Designing a minibinder against a DUF985 domain protein

A phenylalanine on a loop, flanked by acidic residues, marks the site we study on our target, a DUF985 domain-containing protein. The binder is a 67-residue minibinder that meets the site with its beta strands. All structures and binding outcomes here come from computer prediction, and none is measured in an experiment.

Target sequence: MKRITADEIIKALDLIPLTTEGGFFRQTWRDEYGTVIYYLITPESWSSLHRLTIAETWHFYAGDPLKQLQIFPDGRTERVEFSTELLNGQRPQLICPADVWQATRLAEGGEWALTGTTMAPGYTEDCIEFTDPEELAGAFPQHMELIKEFS

Starting binder: DFDDYDDELISIKKVYINGKKYLAYIYEYDSDDPFSDTAKKKDGRYVTEYSYDENKGIRIELEELDN

That phenylalanine is the target's Phe130. Every change is made in the binder, and each variant is built on and compared with the running best, initially the starting design.

1. We begin with Tyr16 to Phe, on the binder's first strand, where the tyrosine lies against the target's Phe130, Thr131, Asp132 and Pro133. What this produces is essentially unaltered predicted binding, so Tyr16 stays. The phenylalanine keeps only the contact with Pro133, which suggests that the hydroxyl is dispensable while a ring remains.

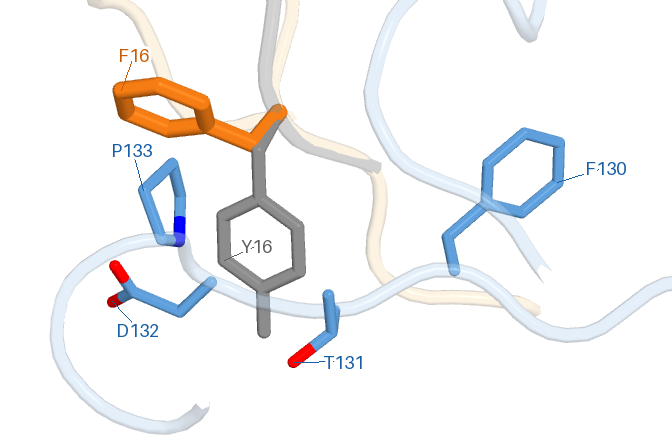
Tyr16 to Phe beside target Phe130 to Pro133, with the old side chain gray, the new one orange and target residues blue. The close-ups each come from a single predicted structure, whose polar contacts are dashed; the description keeps to bonds found in a majority of the models.

2. Next, Tyr16 to Gln replaces that same ring over the target's Phe130 to Pro133 with a flexible amide. Against the running best, this is predicted to make a far poorer binder, and it is dropped. The model cannot place the variant reliably. Since phenylalanine is tolerated, the likely loss is a flat aromatic face against the target's proline.

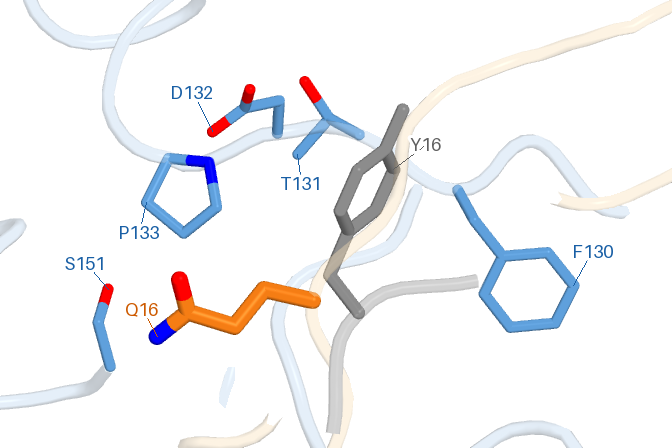
Tyr16 to Gln, with target Phe130, Thr131, Asp132 and Pro133.

3. Tyr50 to Ser alters the fourth strand, where the tyrosine rests on the target's Phe25 and hydrogen bonds to its Glu125. When you put this change into the binder, predicted affinity falls, so Tyr50 stays. Serine only grazes target Ile16 and Phe25. Binder Phe35 picks up target Arg30, but binder Ile26 loses Glu125. Serine's hydroxyl presumably sits too close to the backbone to substitute for tyrosine's.

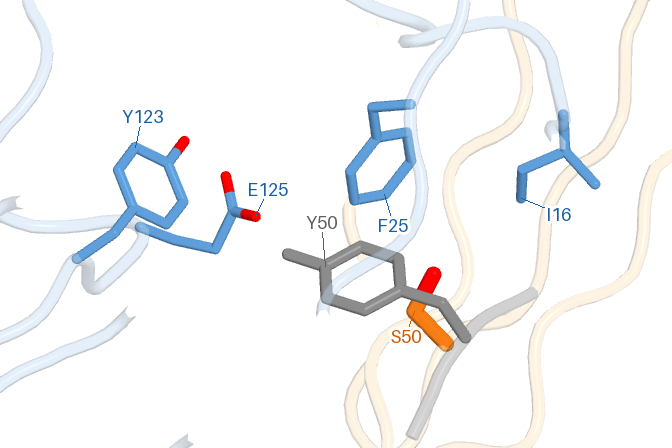
Tyr50 to Ser, with target Ile16, Phe25, Tyr123 and Glu125.

4. On the third strand, Asp37 to Tyr replaces a residue that leans on the target's Ile16. The modelled result is much the same binding, and the change is not kept. The tyrosine hardly reaches Ile16, while binder Ile17 gains contact with target Glu21. Extra bulk here seems to find little to grip.

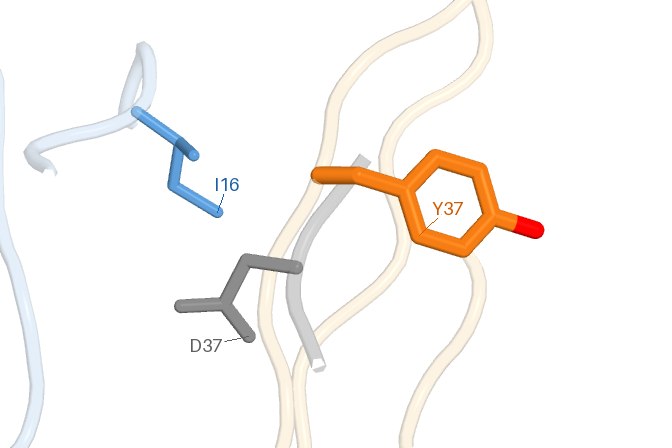
Asp37 to Tyr near target Ile16, with the old binder laid onto the new pose.

5. Lys13 to Leu changes a first-strand residue that hydrogen bonds to the backbone of target Glu125 and Ile128 and lies along Phe130. The variant is predicted to be a poorer binder than the running best and is set aside. Its placement is uncertain. Leucine offers a nonpolar surface but no side-chain donor, so the lost hydrogen bonds are the probable cause.

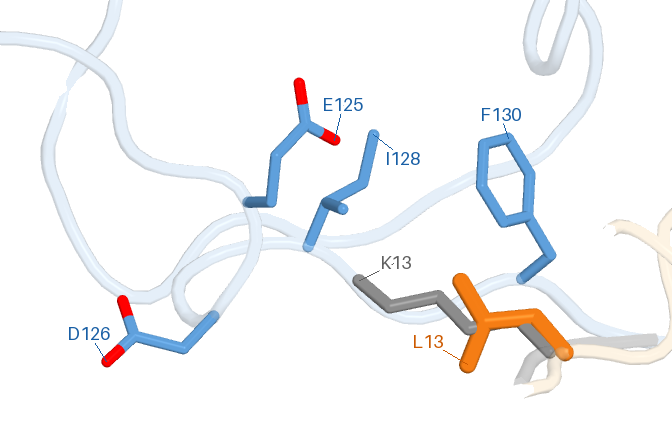
Lys13 to Leu, with target Glu125, Asp126, Ile128 and Phe130.

6. Three changes come together: Tyr16 to Thr, Ala39 to Pro and Ile58 to Tyr. The tyrosine covers target Phe130 to Pro133, the third-strand alanine touches target Pro17, and the fifth-strand isoleucine meets target Glu125. With these in place, computed affinity falls sharply, and none is kept. No dependable complex emerges. Losing the ring at position 16 could matter, as could a proline within a strand, but we cannot separate the effects.

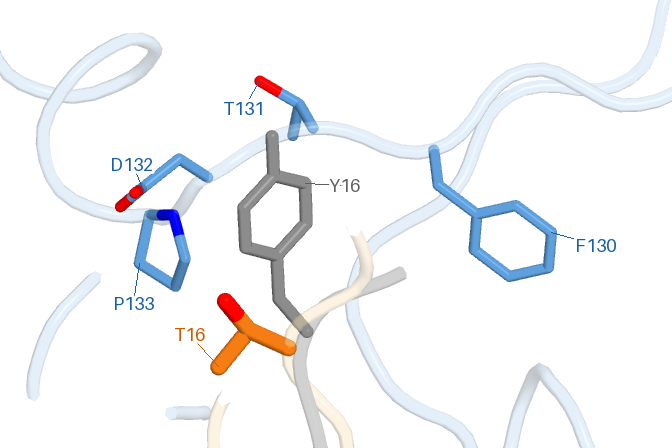
Tyr16 to Thr, with target Phe130, Thr131, Asp132 and Pro133.

7. Lys21 to Glu reverses a charge on the second strand, where the lysine forms a salt bridge with the target's Asp132. What this yields is weaker predicted binding, so Lys21 stays. The glutamate sits close to Asp132, and repulsion between like charges plausibly contributes.

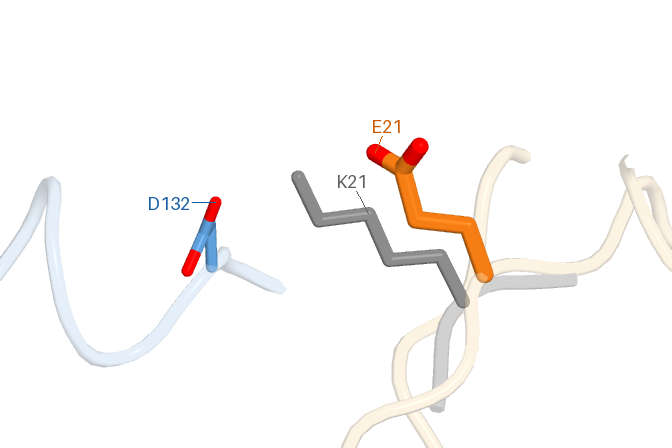
Lys21 to Glu beside target Asp132.

8. Ala24 to Pro, also on the second strand, replaces a residue that just brushes the target's Thr20. Compared with the running best, we expect a much poorer binder, and the change is discarded. The model finds no convincing arrangement. With so little contact to lose, the likelier trouble is the fold, since proline lacks the backbone NH used in strand pairing.

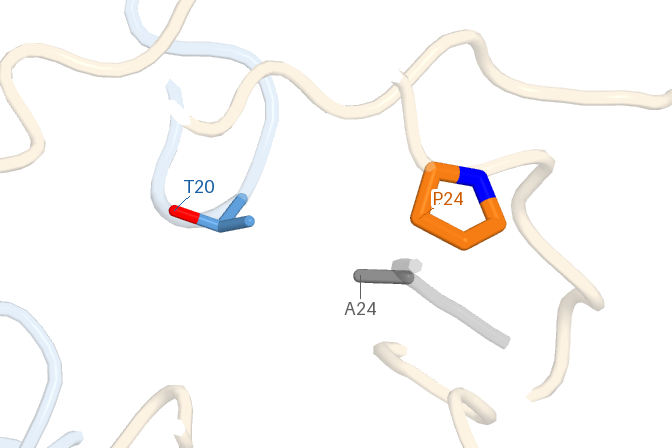
Ala24 to Pro near target Thr20, with the variant laid onto the earlier design's pose.

9. Tyr50 to Asn revisits the tyrosine that touches target Phe25 and hydrogen bonds to Glu125. When you make this change, modelled affinity drops, so Tyr50 again stays. Asparagine makes only glancing contact with Phe25 and no bond to Glu125. As with serine, a short polar side chain apparently cannot replace the ring and its reach.

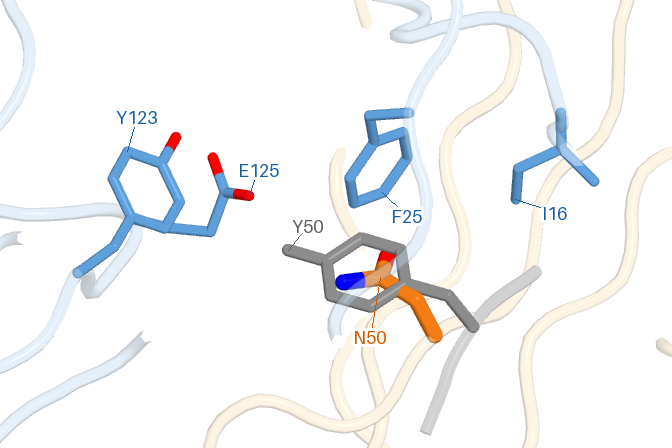
Tyr50 to Asn, with target Ile16, Phe25, Tyr123 and Glu125.

10. Tyr46 to Leu changes a fourth-strand residue that scarcely meets the target's Thr19. What it produces is tighter predicted binding, and this variant becomes the running best. Leucine settles against Thr19, probably because a compact, branched side chain fits beside the threonine better than a long, rigid ring.

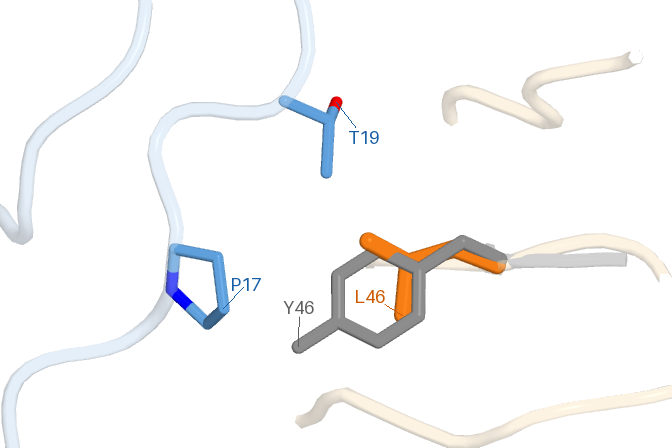
Tyr46 to Leu, with target Pro17 and Thr19.

11. Now we combine Ser31 to Thr, Asp37 to Gln and Asp53 to Pro. The second-strand serine has no lasting target contact, Asp37 leans on target Ile16, and Asp53, in a loop, skims target Arg30. Against the running best, the set is predicted to make a better binder, and all three are carried forward. Gln37 hydrogen bonds to the backbone of target Asp14 and Phe25 and lies against Ile16 and Arg26, while Thr31 and Pro53 add no contacts. Elsewhere, binder Phe35 gains target Trp29 and binder Thr48 gains target Ile16, though binder Tyr16, Ala39 and Tyr52 lose hold of target Phe130, Pro17 and Gln27, respectively. The glutamine's bonds are a tempting explanation, but no variant isolates them.

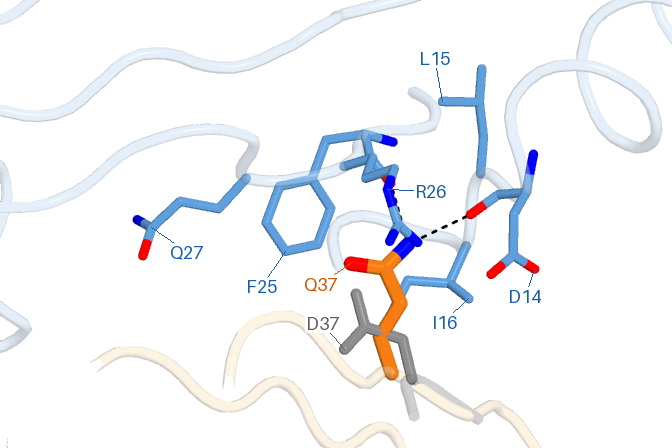
Asp37 to Gln, with target Asp14, Ile16, Phe25 and Arg26.

12. Ile17 to Lys replaces a first-strand residue lying against the target's Thr20 and Glu21. When you put in the lysine, predicted affinity rises, giving a new running best. Lys17 keeps those contacts, extends to target Gly22 and hydrogen bonds to the backbone of Thr19, although binder Lys13 slips off target Phe130. A long chain with a donor at its tip seems to suit this loop.

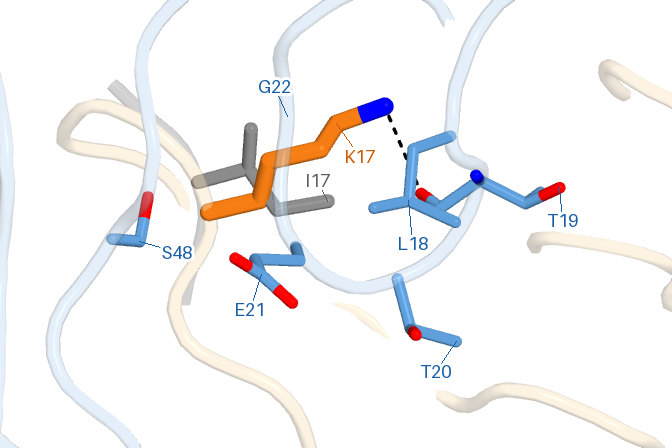
Ile17 to Lys, with target Thr19, Thr20, Glu21 and Gly22.

13. Leu62 to Phe enlarges a fifth-strand residue that rests on the target's Thr19. The computed result is far weaker binding, so Leu62 stays. The ring touches both Thr19 and Thr20, and binder Lys21 bridges to target Asp132. However, binder Lys17, Phe35 and Thr48 lose target Thr20, Gln27 and Ile16, respectively. The added bulk may nudge the whole binder out of position.

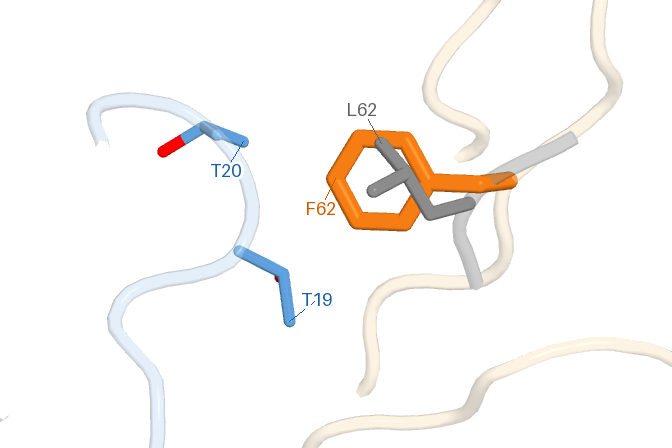
Leu62 to Phe, with target Thr19 and Thr20.

14. Ala24 to Leu, Phe35 to Tyr and Pro53 to Gly arrive together. The alanine brushes target Thr20, the third-strand phenylalanine spans target Gln27 to Arg30, and the proline skims Arg30. The prediction is a far poorer binder than the running best, and none is retained. Leu24 presses on Thr20, which binder Val15, Lys17 and Ile60 all lose. Tyr35 makes no steady contact, and Gly53 still only skims Arg30. Crowding at Thr20 and the disengaged ring are both candidates, but neither can be singled out.

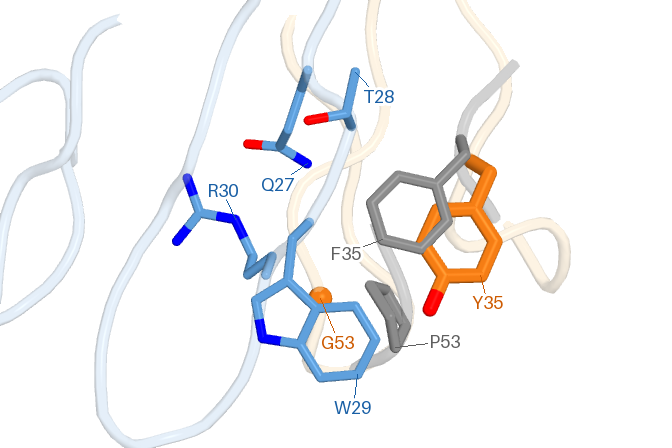
Phe35 to Tyr and Pro53 to Gly, with target Gln27, Thr28, Trp29 and Arg30.

15. Lys21 to Leu replaces a lysine that, in the running best, only grazes the target's Asp132. With leucine here, expected affinity falls steeply, so Lys21 stays. The model cannot dock the variant with confidence. So faint a contact does not explain the loss, though both replacements tried here remove a positive charge near an acidic patch.

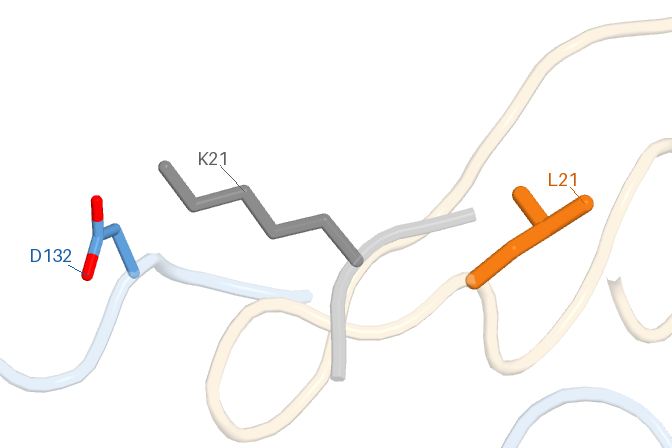
Lys21 to Leu near target Asp132, with the variant laid onto the earlier design's pose.

16. Phe35 to Lys replaces the ring spanning target Gln27, Thr28, Trp29 and Arg30. What this produces is weaker predicted binding, and the change is dropped. Lysine finds no stable contact, although binder Ser51 gains a backbone hydrogen bond to target Gln27. As tyrosine also disengages in variant 14, this patch may prefer a wholly nonpolar ring.

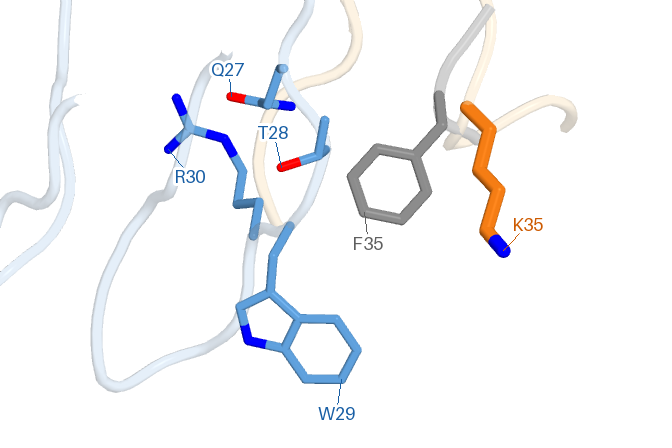
Phe35 to Lys, with target Gln27, Thr28, Trp29 and Arg30.

The overall best is variant 12, carrying Ile17 to Lys, Ser31 to Thr, Asp37 to Gln, Tyr46 to Leu and Asp53 to Pro. It is predicted to bind far better than the starting design, with a confidently modelled interface.

Final binder: DFDDYDDELISIKKVYKNGKKYLAYIYEYDTDDPFSQTAKKKDGRLVTEYSYPENKGIRIELEELDN

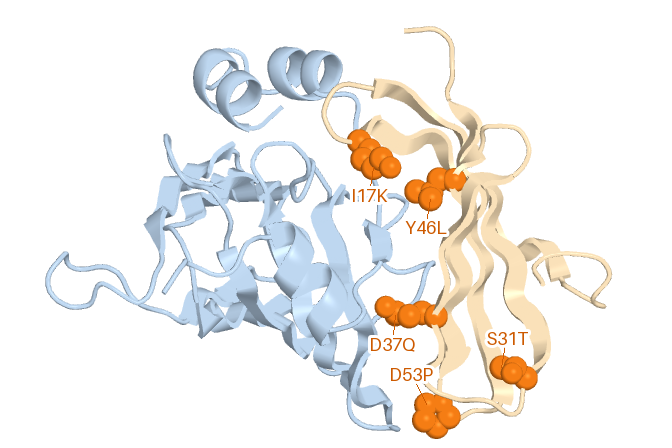
The final complex, with the target pale blue, the binder pale orange and side chains that differ from the start as orange spheres.

What does this target want? The predictions favor rings at three binder positions: tyrosine or phenylalanine at 16 against target Pro133, phenylalanine at 35 across target Gln27 to Arg30, and tyrosine at 50 reaching target Phe25 and Glu125. They favor long donors to the target's backbone, namely Lys13, Lys17 and, on less direct evidence, Gln37, along with lysine at 21 near target Asp132. Around target Thr19 and Thr20, they favor moderate aliphatic side chains, with leucine at 46 and 62 and the unvaried Val15 and Ile60 alongside. Binder Asn18 and Thr48, also unvaried, add hydrogen bonds to target Trp46 and Ser48 and to target Thr19, respectively.

The predictions argue against trading those rings for nonaromatic polar residues, removing the positive charge at 13 or 21, placing a bulky ring at 62, or putting proline into the strand at 24.